# An antibody Fv against a Mesorhizobium DUF6894 protein

An arginine sits near the end of a strand in the target, a DUF6894 domain-containing protein from Mesorhizobium, just ahead of a largely polar loop. Both chains of the starting antibody Fv reached it.

Target sequence: MARFFFDLTDDGEVFPDPEGTEIASREAAEDEAARALLEMAKDRMPDGTFREVAIHVRDHTSKLLFTVKVTVDLVREPPDR

Starting Fv: VH: QVQLQESGPGLVKPSETLSLTCTVSGFSMDNAVIHWVRQAPGKGLEWLGVIDAEGITDYNTPFTSRLTISVDTSKNQFSLKLSSVTAADTAVYYCARLEEHTLDHWGQGTLVTVSS VL: EIVLTQSPDFQSVTPKEKVTITCRASQSLYTSVHWYQQKPDQSPKLLIKHASTLASGIPSRFSGSGSGTDFTLTINSLEAEDAATYYCQQNYDRPDTFGQGTKLEIK

Folding the sequences together gives this model.
């Protein structure tokens, strides 16, 4: 068991994880971060044509271990005339 | 009240080992994480490394062969040893506490001069 | 390793003026940038955490902004006690690194 900190960024706005979560392994933390990211991304619609949501996972010494992210890019084609 | 205080010899001869102690109080040692940073006279800040309460370390790459950081939780002390010093190692050495992923409290620093 | 380049290196300023210091990163840091103040013969003091969050006990005239590679520290109404050297620091990826510093003096 180790404690991992899951900091969320949503288009530059930061939501730090002050408490962290005890998880069995780094591999399990990777799975949890990916699942959490996808859940949060589906509930966040772009205000414009671009949005990026990411989770940055650190250990208790603030060492960055890995990042998962989703980028939503709304591309509109102009009408013909 | 969170406090950190560095102590050490002040003067070290070239090729010898620099040894410093950081004595801490006002927070739990169970989850303590301490960073070491140095500052050469008139220069900027240089990160040296970090240690947790279990003694797990991470060192800045240029120092991996010369630097040893250790902890004695029963004495509320963290220690730094830097071997084979040269004049380039002359600096003020700081210990600082990591909290919420930032260095929120720093010791007053201790100057170490490497001179023959 | 990640290089932080501050601008300007030095600035002489009049009290009550607005001061802007920039920190540019060699790669995206998201918001893993922190700002420290160091007065002469003192240790660094945490000012801004996570690019924009004011540290405990820091006056509201200080603020931080930015994400990605471009970060800014602002002092909205400079006071004489703000004469110091300011450093940005990143801890996004190891090793932790600092900018070269920006020295502010009061005219």
């Amino acid at each position: 068991m180790a404690r991992f900190f899951f900091d969320l960024t949503d288009d530059g706005e930061v939501f730090p994880d002050p408490e962290g979560t005890e998880i069995a392994s780094r591999e399990a933390a990777e799975d949890e971060a990916a699942r959490a990211l996808l859940e949060m991304a589906k509930d966040r619609m772009p205000d414009g044509t671009f949005r990026e949501v990411a989770i940055h996972v650190r250990d208790h010494t603030s060492k960055l271990l890995f990042t998962v992210k989703v980028t939503v890019d709304l591309v509109r084609e102009p009408p013909d005339r | 009240q969170v406090q950190l205080q560095e102590s050490g010899p002040g003067l070290v001869k070239p090729s010898e080992t620099l040894s410093l102690t950081c004595t801490v109080s006002g927070f739990s040692m169970d989850n303590a994480v301490i960073h070491w940073v140095r500052q050469a006279p008139g220069k900027g800040l240089e990160w040296l490394g970090v240690i947790d309460a279990e003694g797990i370390t991470d060192y800045n790459t240029p120092f991996t062969s010369r630097l040893t950081i250790s902890v004695d939780t029963s004495k509320n002390q963290f220690s730094l040893k830097l071997s084979s010093v040269t004049a380039a190692d002359t600096a003020v050495y700081y210990c600082a506490r990591l909290e919420e992923h930032t260095l929120d409290h720093w010791g007053q620093g201790t100057l170490v001069t490497v001179s023959s | 390793e990640i290089v932080l380049t501050q601008s300007p290196d030095f600035q002489s300023v009049t009290p009550k003026e607005k001061v802007t210091i920039t920190c540019r990163a060699s790669q995206s840091l998201y918001t893993s940038v922190h700002w420290y103040q160091q007065k002469p013969d003192q240790s660094p003091k945490l000012l801004i955490k996570h690019a924009s969050t004011l540290a405990s006990g820091i006056p509201s005239r200080f603020s931080g902004s930015g994400s990605g590679t471009d970060f800014t520290l602002t002092i909205n109404s400079l006071e004489a006690e703000d004469a110091a050297t300011y450093y940005c620091q990143q801890n996004y990826d190891r090793p932790d690194t600092f900018g070269q510093g920006t020295k502010l003096e009061i005219k």

Every structure and outcome here was computed, and none was measured. Numbering is sequential along each chain, and binder residues are marked heavy or light.

## The target's R58 and the loop beyond

The first variant, light Y92W, replaced a CDR-L3 tyrosine that rested on target L64. Taken alone, it was predicted to bind more tightly than the starting design, and it became the current lead. The tryptophan kept that contact, added packing on target H56 and R58, and made a backbone hydrogen bond to the arginine. Its broader ring probably covered more of this patch.

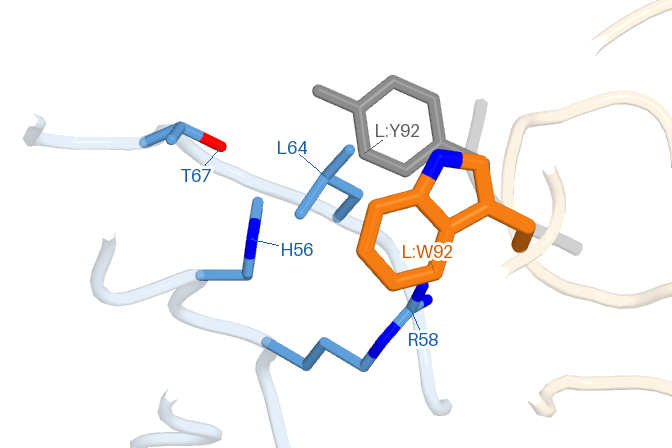
Light Y92W is shown with target H56, R58 and L64, with the old side chain gray, the new one orange and target residues blue. Each close-up shows one of several predicted models, with close polar atoms joined by dashes; the discussion ignores those that don't recur across predictions.

Heavy D58W/light Y30F changed an aspartate salt-bridged to target K63 and a tyrosine lying across target T9, G12, V14 and H56. When both were introduced, the computed verdict was severe impairment. The tryptophan touched target K63 without pairing with its charge, and the phenylalanine missed target G12. Either loss could have contributed.

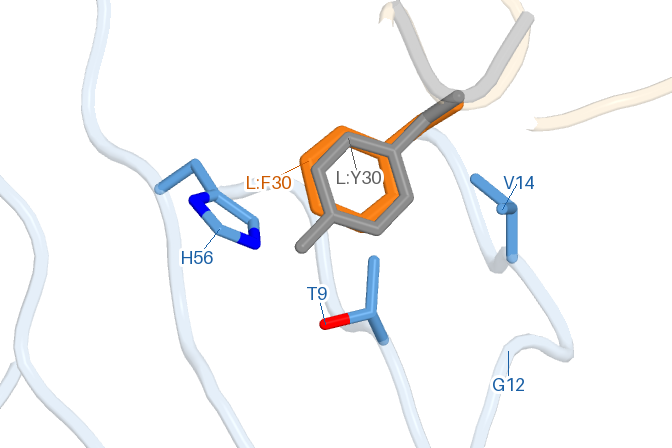
Light Y30F is shown with target T9, G12, V14 and H56.

Light R94F replaced an arginine that hydrogen-bonded to target T61, including its backbone, and leaned on target K63. As modeled, it appeared to impair binding greatly. No reliable pose emerged, plausibly because a phenyl ring cannot supply those hydrogen bonds.

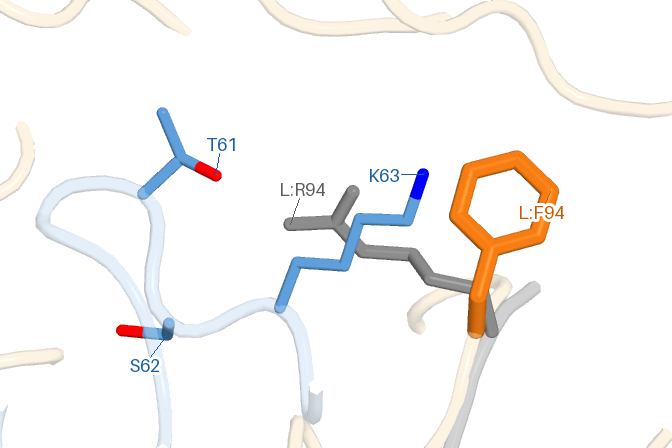
Light R94F is shown with target T61, S62 and K63.

## The CDR3 loops against the strands

Heavy H101Q/light W92Y removed a histidine that touched target F5 and hydrogen-bonded to target S62, along with the tryptophan spanning target H56, R58 and L64. The pair was expected to weaken the complex. The glutamine only packed against target S62 and the tyrosine only against target L64, losses that a new contact between light H50 and target P16 apparently did not offset.

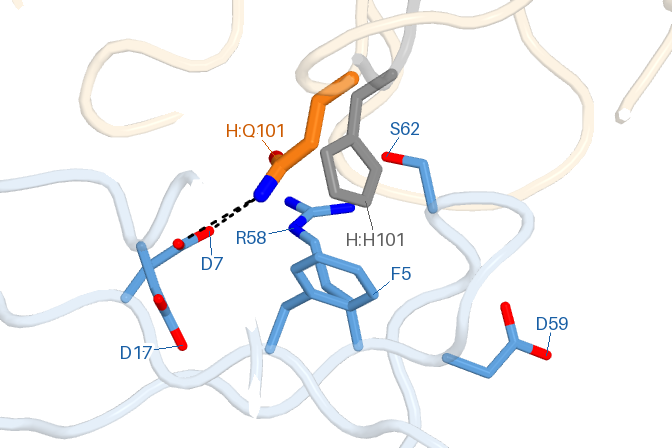
Heavy H101Q is shown with target F5, R58 and S62.

Heavy I56L/H101R changed the same histidine and a CDR-H2 isoleucine with no consistent contact. With both in place, the binder was predicted to outbind the current lead, which it replaced. The leucine only grazed target D59 and H60. The arginine formed a salt bridge with target D7 and a hydrogen bond to the backbone of target D17. These may have outweighed its closeness to the positive target R58 and some lost contacts at light N91 and W92, although the substitutions were not tested separately.

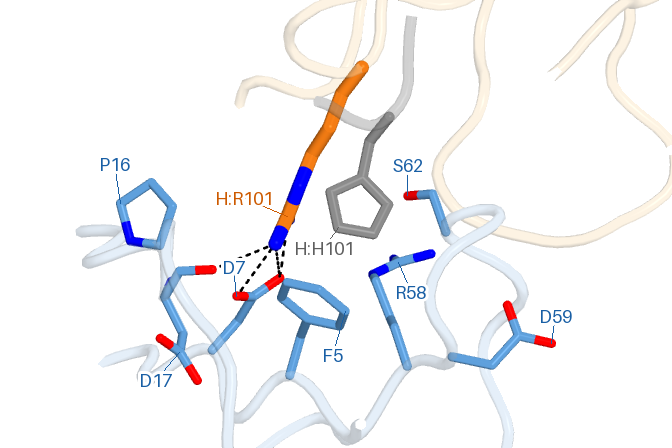
Heavy H101R is shown with target D7, D17 and R58.

Light N91D altered an asparagine that now only brushed target R58. On its own, it was predicted to bind about as tightly as the current lead, and it was not kept. The aspartate barely reached target R58 and S62, so its charge presumably found no useful partner.

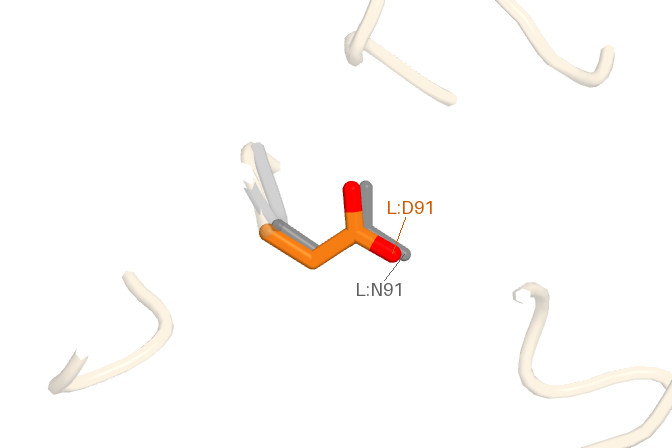
Light N91D is shown with no target residue near enough to draw.

Light W92R replaced the tryptophan, which now lay on target H56 and retained its backbone bond to target R58. The computed verdict for binding was a large impairment. The complex could not be placed with confidence, perhaps because another positive charge near target R58 was unfavorable.

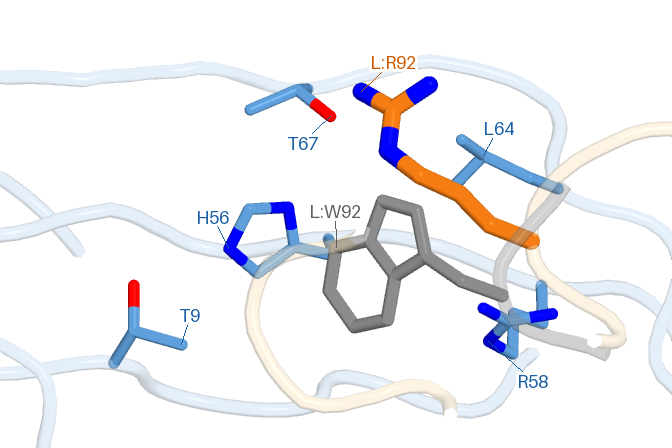
Light W92R is shown with target H56, R58 and L64.

Heavy L98Y/R101K changed a leucine that skimmed target T61 and the arginine linking target D7 and D17. The modeled pair appeared to impair binding. The tyrosine packed against target T61 and hydrogen-bonded to target S62, while the lysine kept the salt bridge but lost the backbone bond. A single amino group may not span both partners as arginine's forked tip can, though the tyrosine may also have had a cost.

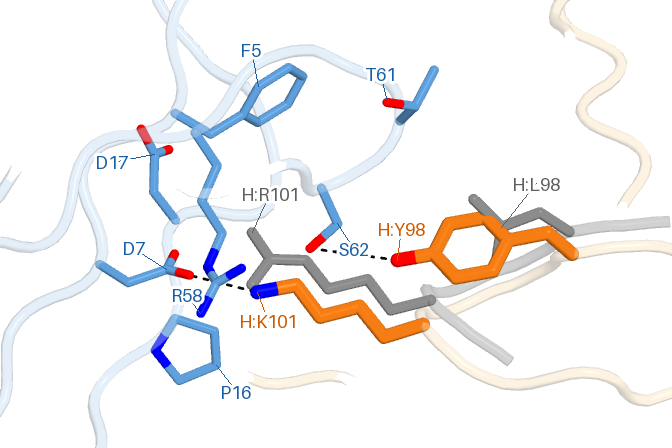
Heavy L98Y/R101K is shown with target D7, D17, T61 and S62.

Light N91E/W92E put acids in place of the asparagine near target R58 and the tryptophan on target H56. This was expected to weaken the complex greatly. Light E91 gained a salt bridge to target R58 and hydrogen bonds, but light E92 made little contact, and heavy R101 lost its bond to target D17. The new charge pair apparently could not cover those losses.

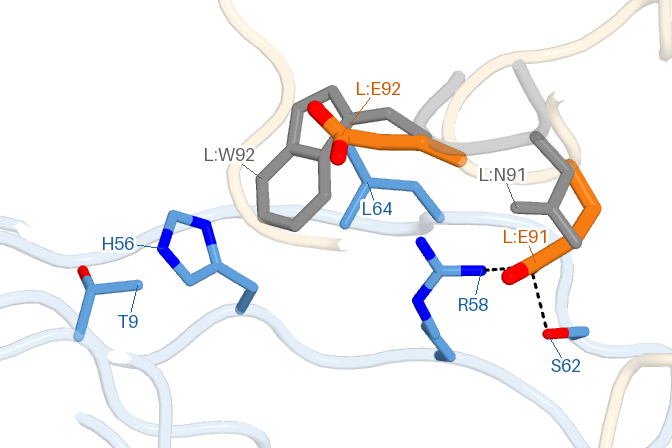
Light N91E/W92E is shown with target H56, R58 and S62.

Light Y30L/W92Y shrank both aromatics touching target H56, the first of which also covered target T9, G12 and V14. So changed, the binder was predicted to underperform the current lead. The leucine missed target G12, the tyrosine traded target H56 for L64, and heavy R101 again lost its backbone bond. Thinner coverage of the strands was a plausible cause.

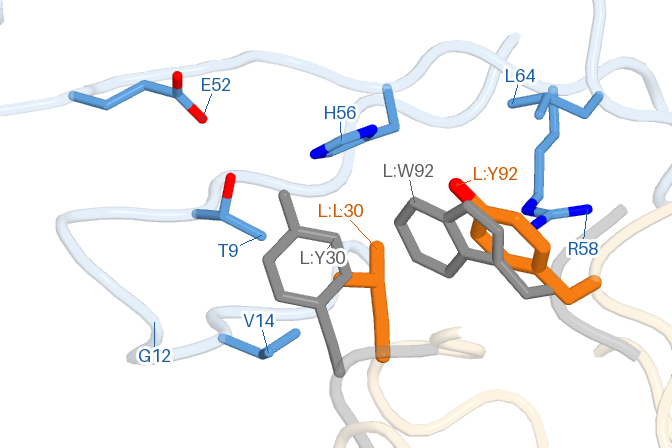
Light Y30L/W92Y is shown with target G12, H56 and L64.

## Charge pairs and aromatic contacts

Heavy D58Y replaced the aspartate paired with target K63. By itself, it was predicted to bind far less tightly than the current lead. The ring lay against target T61 and K63, while heavy V33 lost contact with the threonine. Packing seemed a poor exchange for a salt bridge.

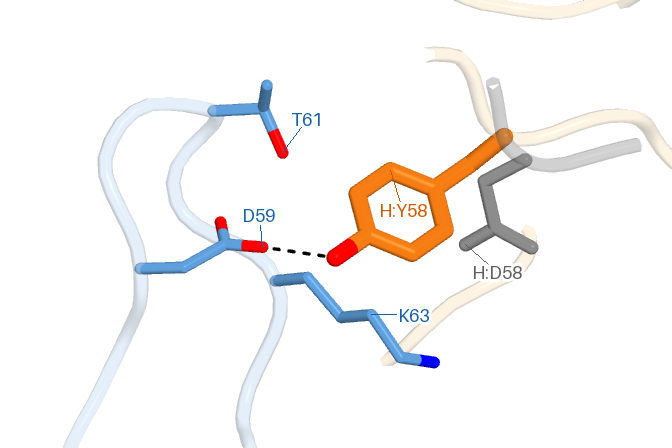
Heavy D58Y is shown with target D59, T61 and K63.

Heavy R101L removed the arginine bonded to target D7 and D17. Once it was introduced, the computed verdict was severe impairment. The leucine settled against target F5 and S62, but could make neither polar bond, which probably cost more than relieving the repulsion from target R58 saved.

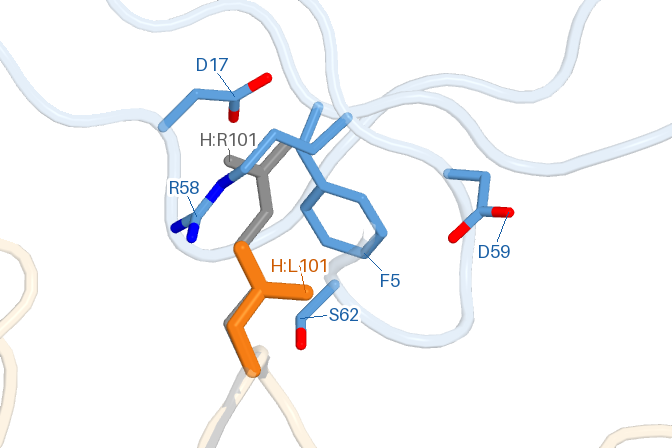
Heavy R101L is shown with target F5, D17 and S62, with the old binder overlaid on the new pose.

Light W92G stripped away the ring resting on target H56. In the model, it appeared to impair binding greatly. The backbone bond to target R58 survived, but the pose shifted and contacts with target G12 and K63 were lost, suggesting that the ring helped seat the whole Fv.

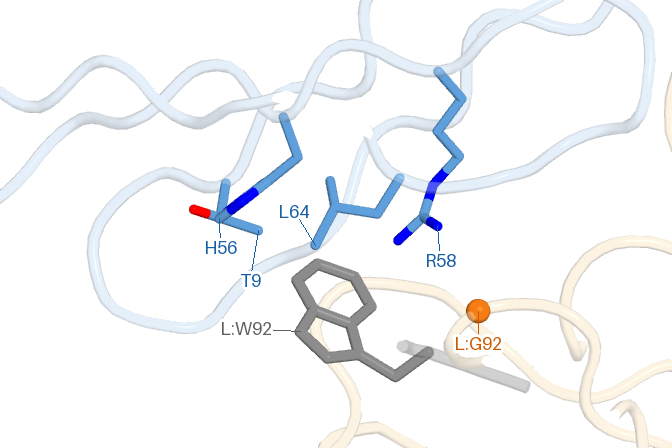
Light W92G is shown with target H56, R58 and L64.

Heavy D58L/light Y30E made the partner of target K63 nonpolar and the tyrosine over target T9, G12, V14 and H56 acidic. The complex was expected to be much weaker. With no dependable pose, contacts could not show which substitution mattered more.

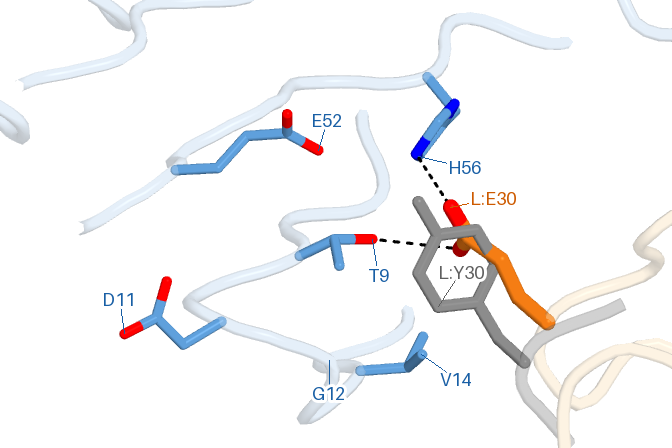
Light Y30E is shown with target T9, G12, V14 and H56.

Heavy R101Q offered a neutral amide where arginine had reached target D7 and D17. With it in place, the binder was predicted to fall far behind the current lead. The glutamine touched only target S62, and light Y30 lost target G12 and V14. Polarity without length or charge seemed insufficient.

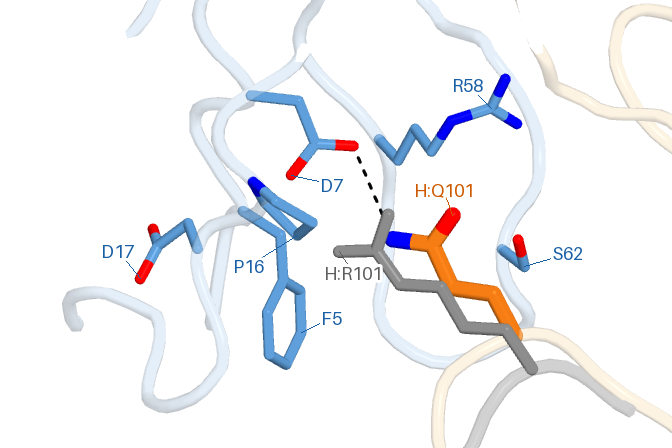
Heavy R101Q is shown with target D7, D17 and S62.

## The target loop from H60 to K63

Heavy D58I exchanged the aspartate facing target K63 for a branched hydrocarbon. Taken alone, it was predicted to bind far less tightly than the current lead. No trustworthy pose resulted, but loss of the salt bridge was an explanation that fit every substitution at this position.

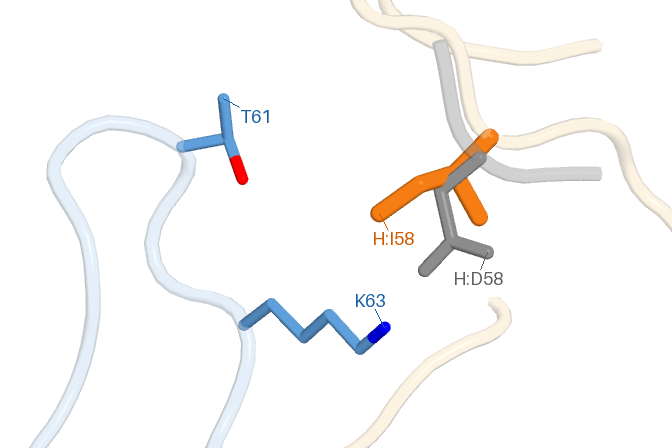
Heavy D58I is shown with target T61 and K63.

Heavy R101M/light R94K replaced two arginines, one bonded to target D7 and D17, the other to target T61. The computed verdict was a large impairment of binding. The pose was uncertain, and the effect of the seemingly mild lysine could not be separated from the loss of charge at heavy 101.

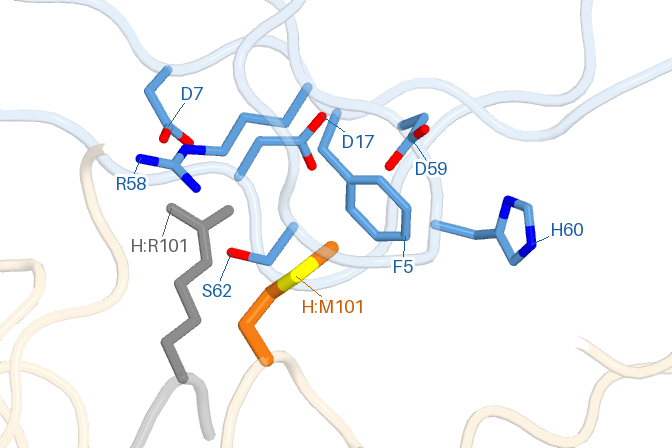
Heavy R101M is shown with target D7, D17 and R58.

Heavy D52S/E54D shortened an aspartate that packed against and hydrogen-bonded to target H60, and a glutamate with no stable contact. The modeled pair appeared to enhance binding and became the current lead. Both new residues hydrogen-bonded to target H60, heavy D54 also packed against it, and heavy L56 now rested on target H60 and T61. Together, the shorter side chains may have let CDR-H2 fit more closely.

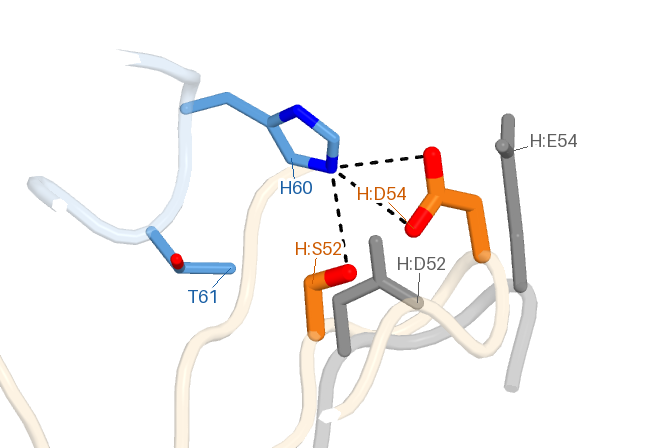
Heavy D52S/E54D is shown with target H60 and T61.

## The whole interface

The best design combined light Y92W with heavy D52S/E54D/I56L/H101R. It was predicted to bind far better than the start, with a confidently modeled interface.

Final Fv: VH: QVQLQESGPGLVKPSETLSLTCTVSGFSMDNAVIHWVRQAPGKGLEWLGVISADGLTDYNTPFTSRLTISVDTSKNQFSLKLSSVTAADTAVYYCARLEERTLDHWGQGTLVTVSS VL: EIVLTQSPDFQSVTPKEKVTITCRASQSLYTSVHWYQQKPDQSPKLLIKHASTLASGIPSRFSGSGSGTDFTLTINSLEAEDAATYYCQQNWDRPDTFGQGTKLEIK

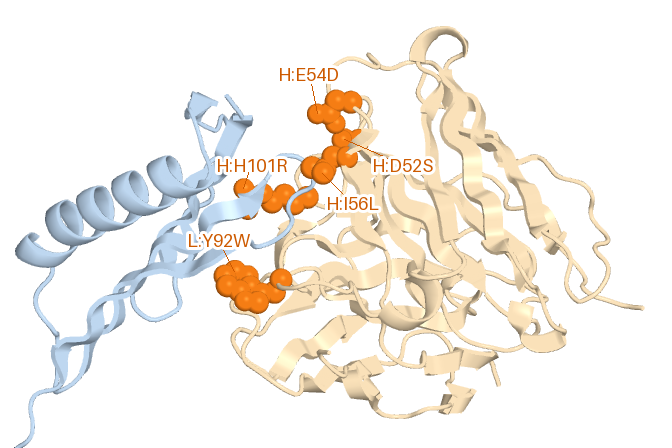
The final complex is shown with the target pale blue, the binder pale orange and side chains that differ from the start as orange spheres.

On the target's strands, the predictions favored tryptophan at light 92 against target H56, and arginine at heavy 101 to reach both target D7 and the backbone of D17 in a nearby loop. Tyrosine at light 30 also looked useful, though it was never changed alone. Along the polar loop, they favored aspartate at heavy 58 for target K63, arginine at light 94 for target T61, and short hydrogen-bonding side chains at heavy 52 and 54 around target H60, with heavy L56 alongside. They argued against shrinking or charging light 92, and against trading the charged side chains at heavy 58, heavy 101 or light 94 for neutral ones, even where the replacement found something to pack against.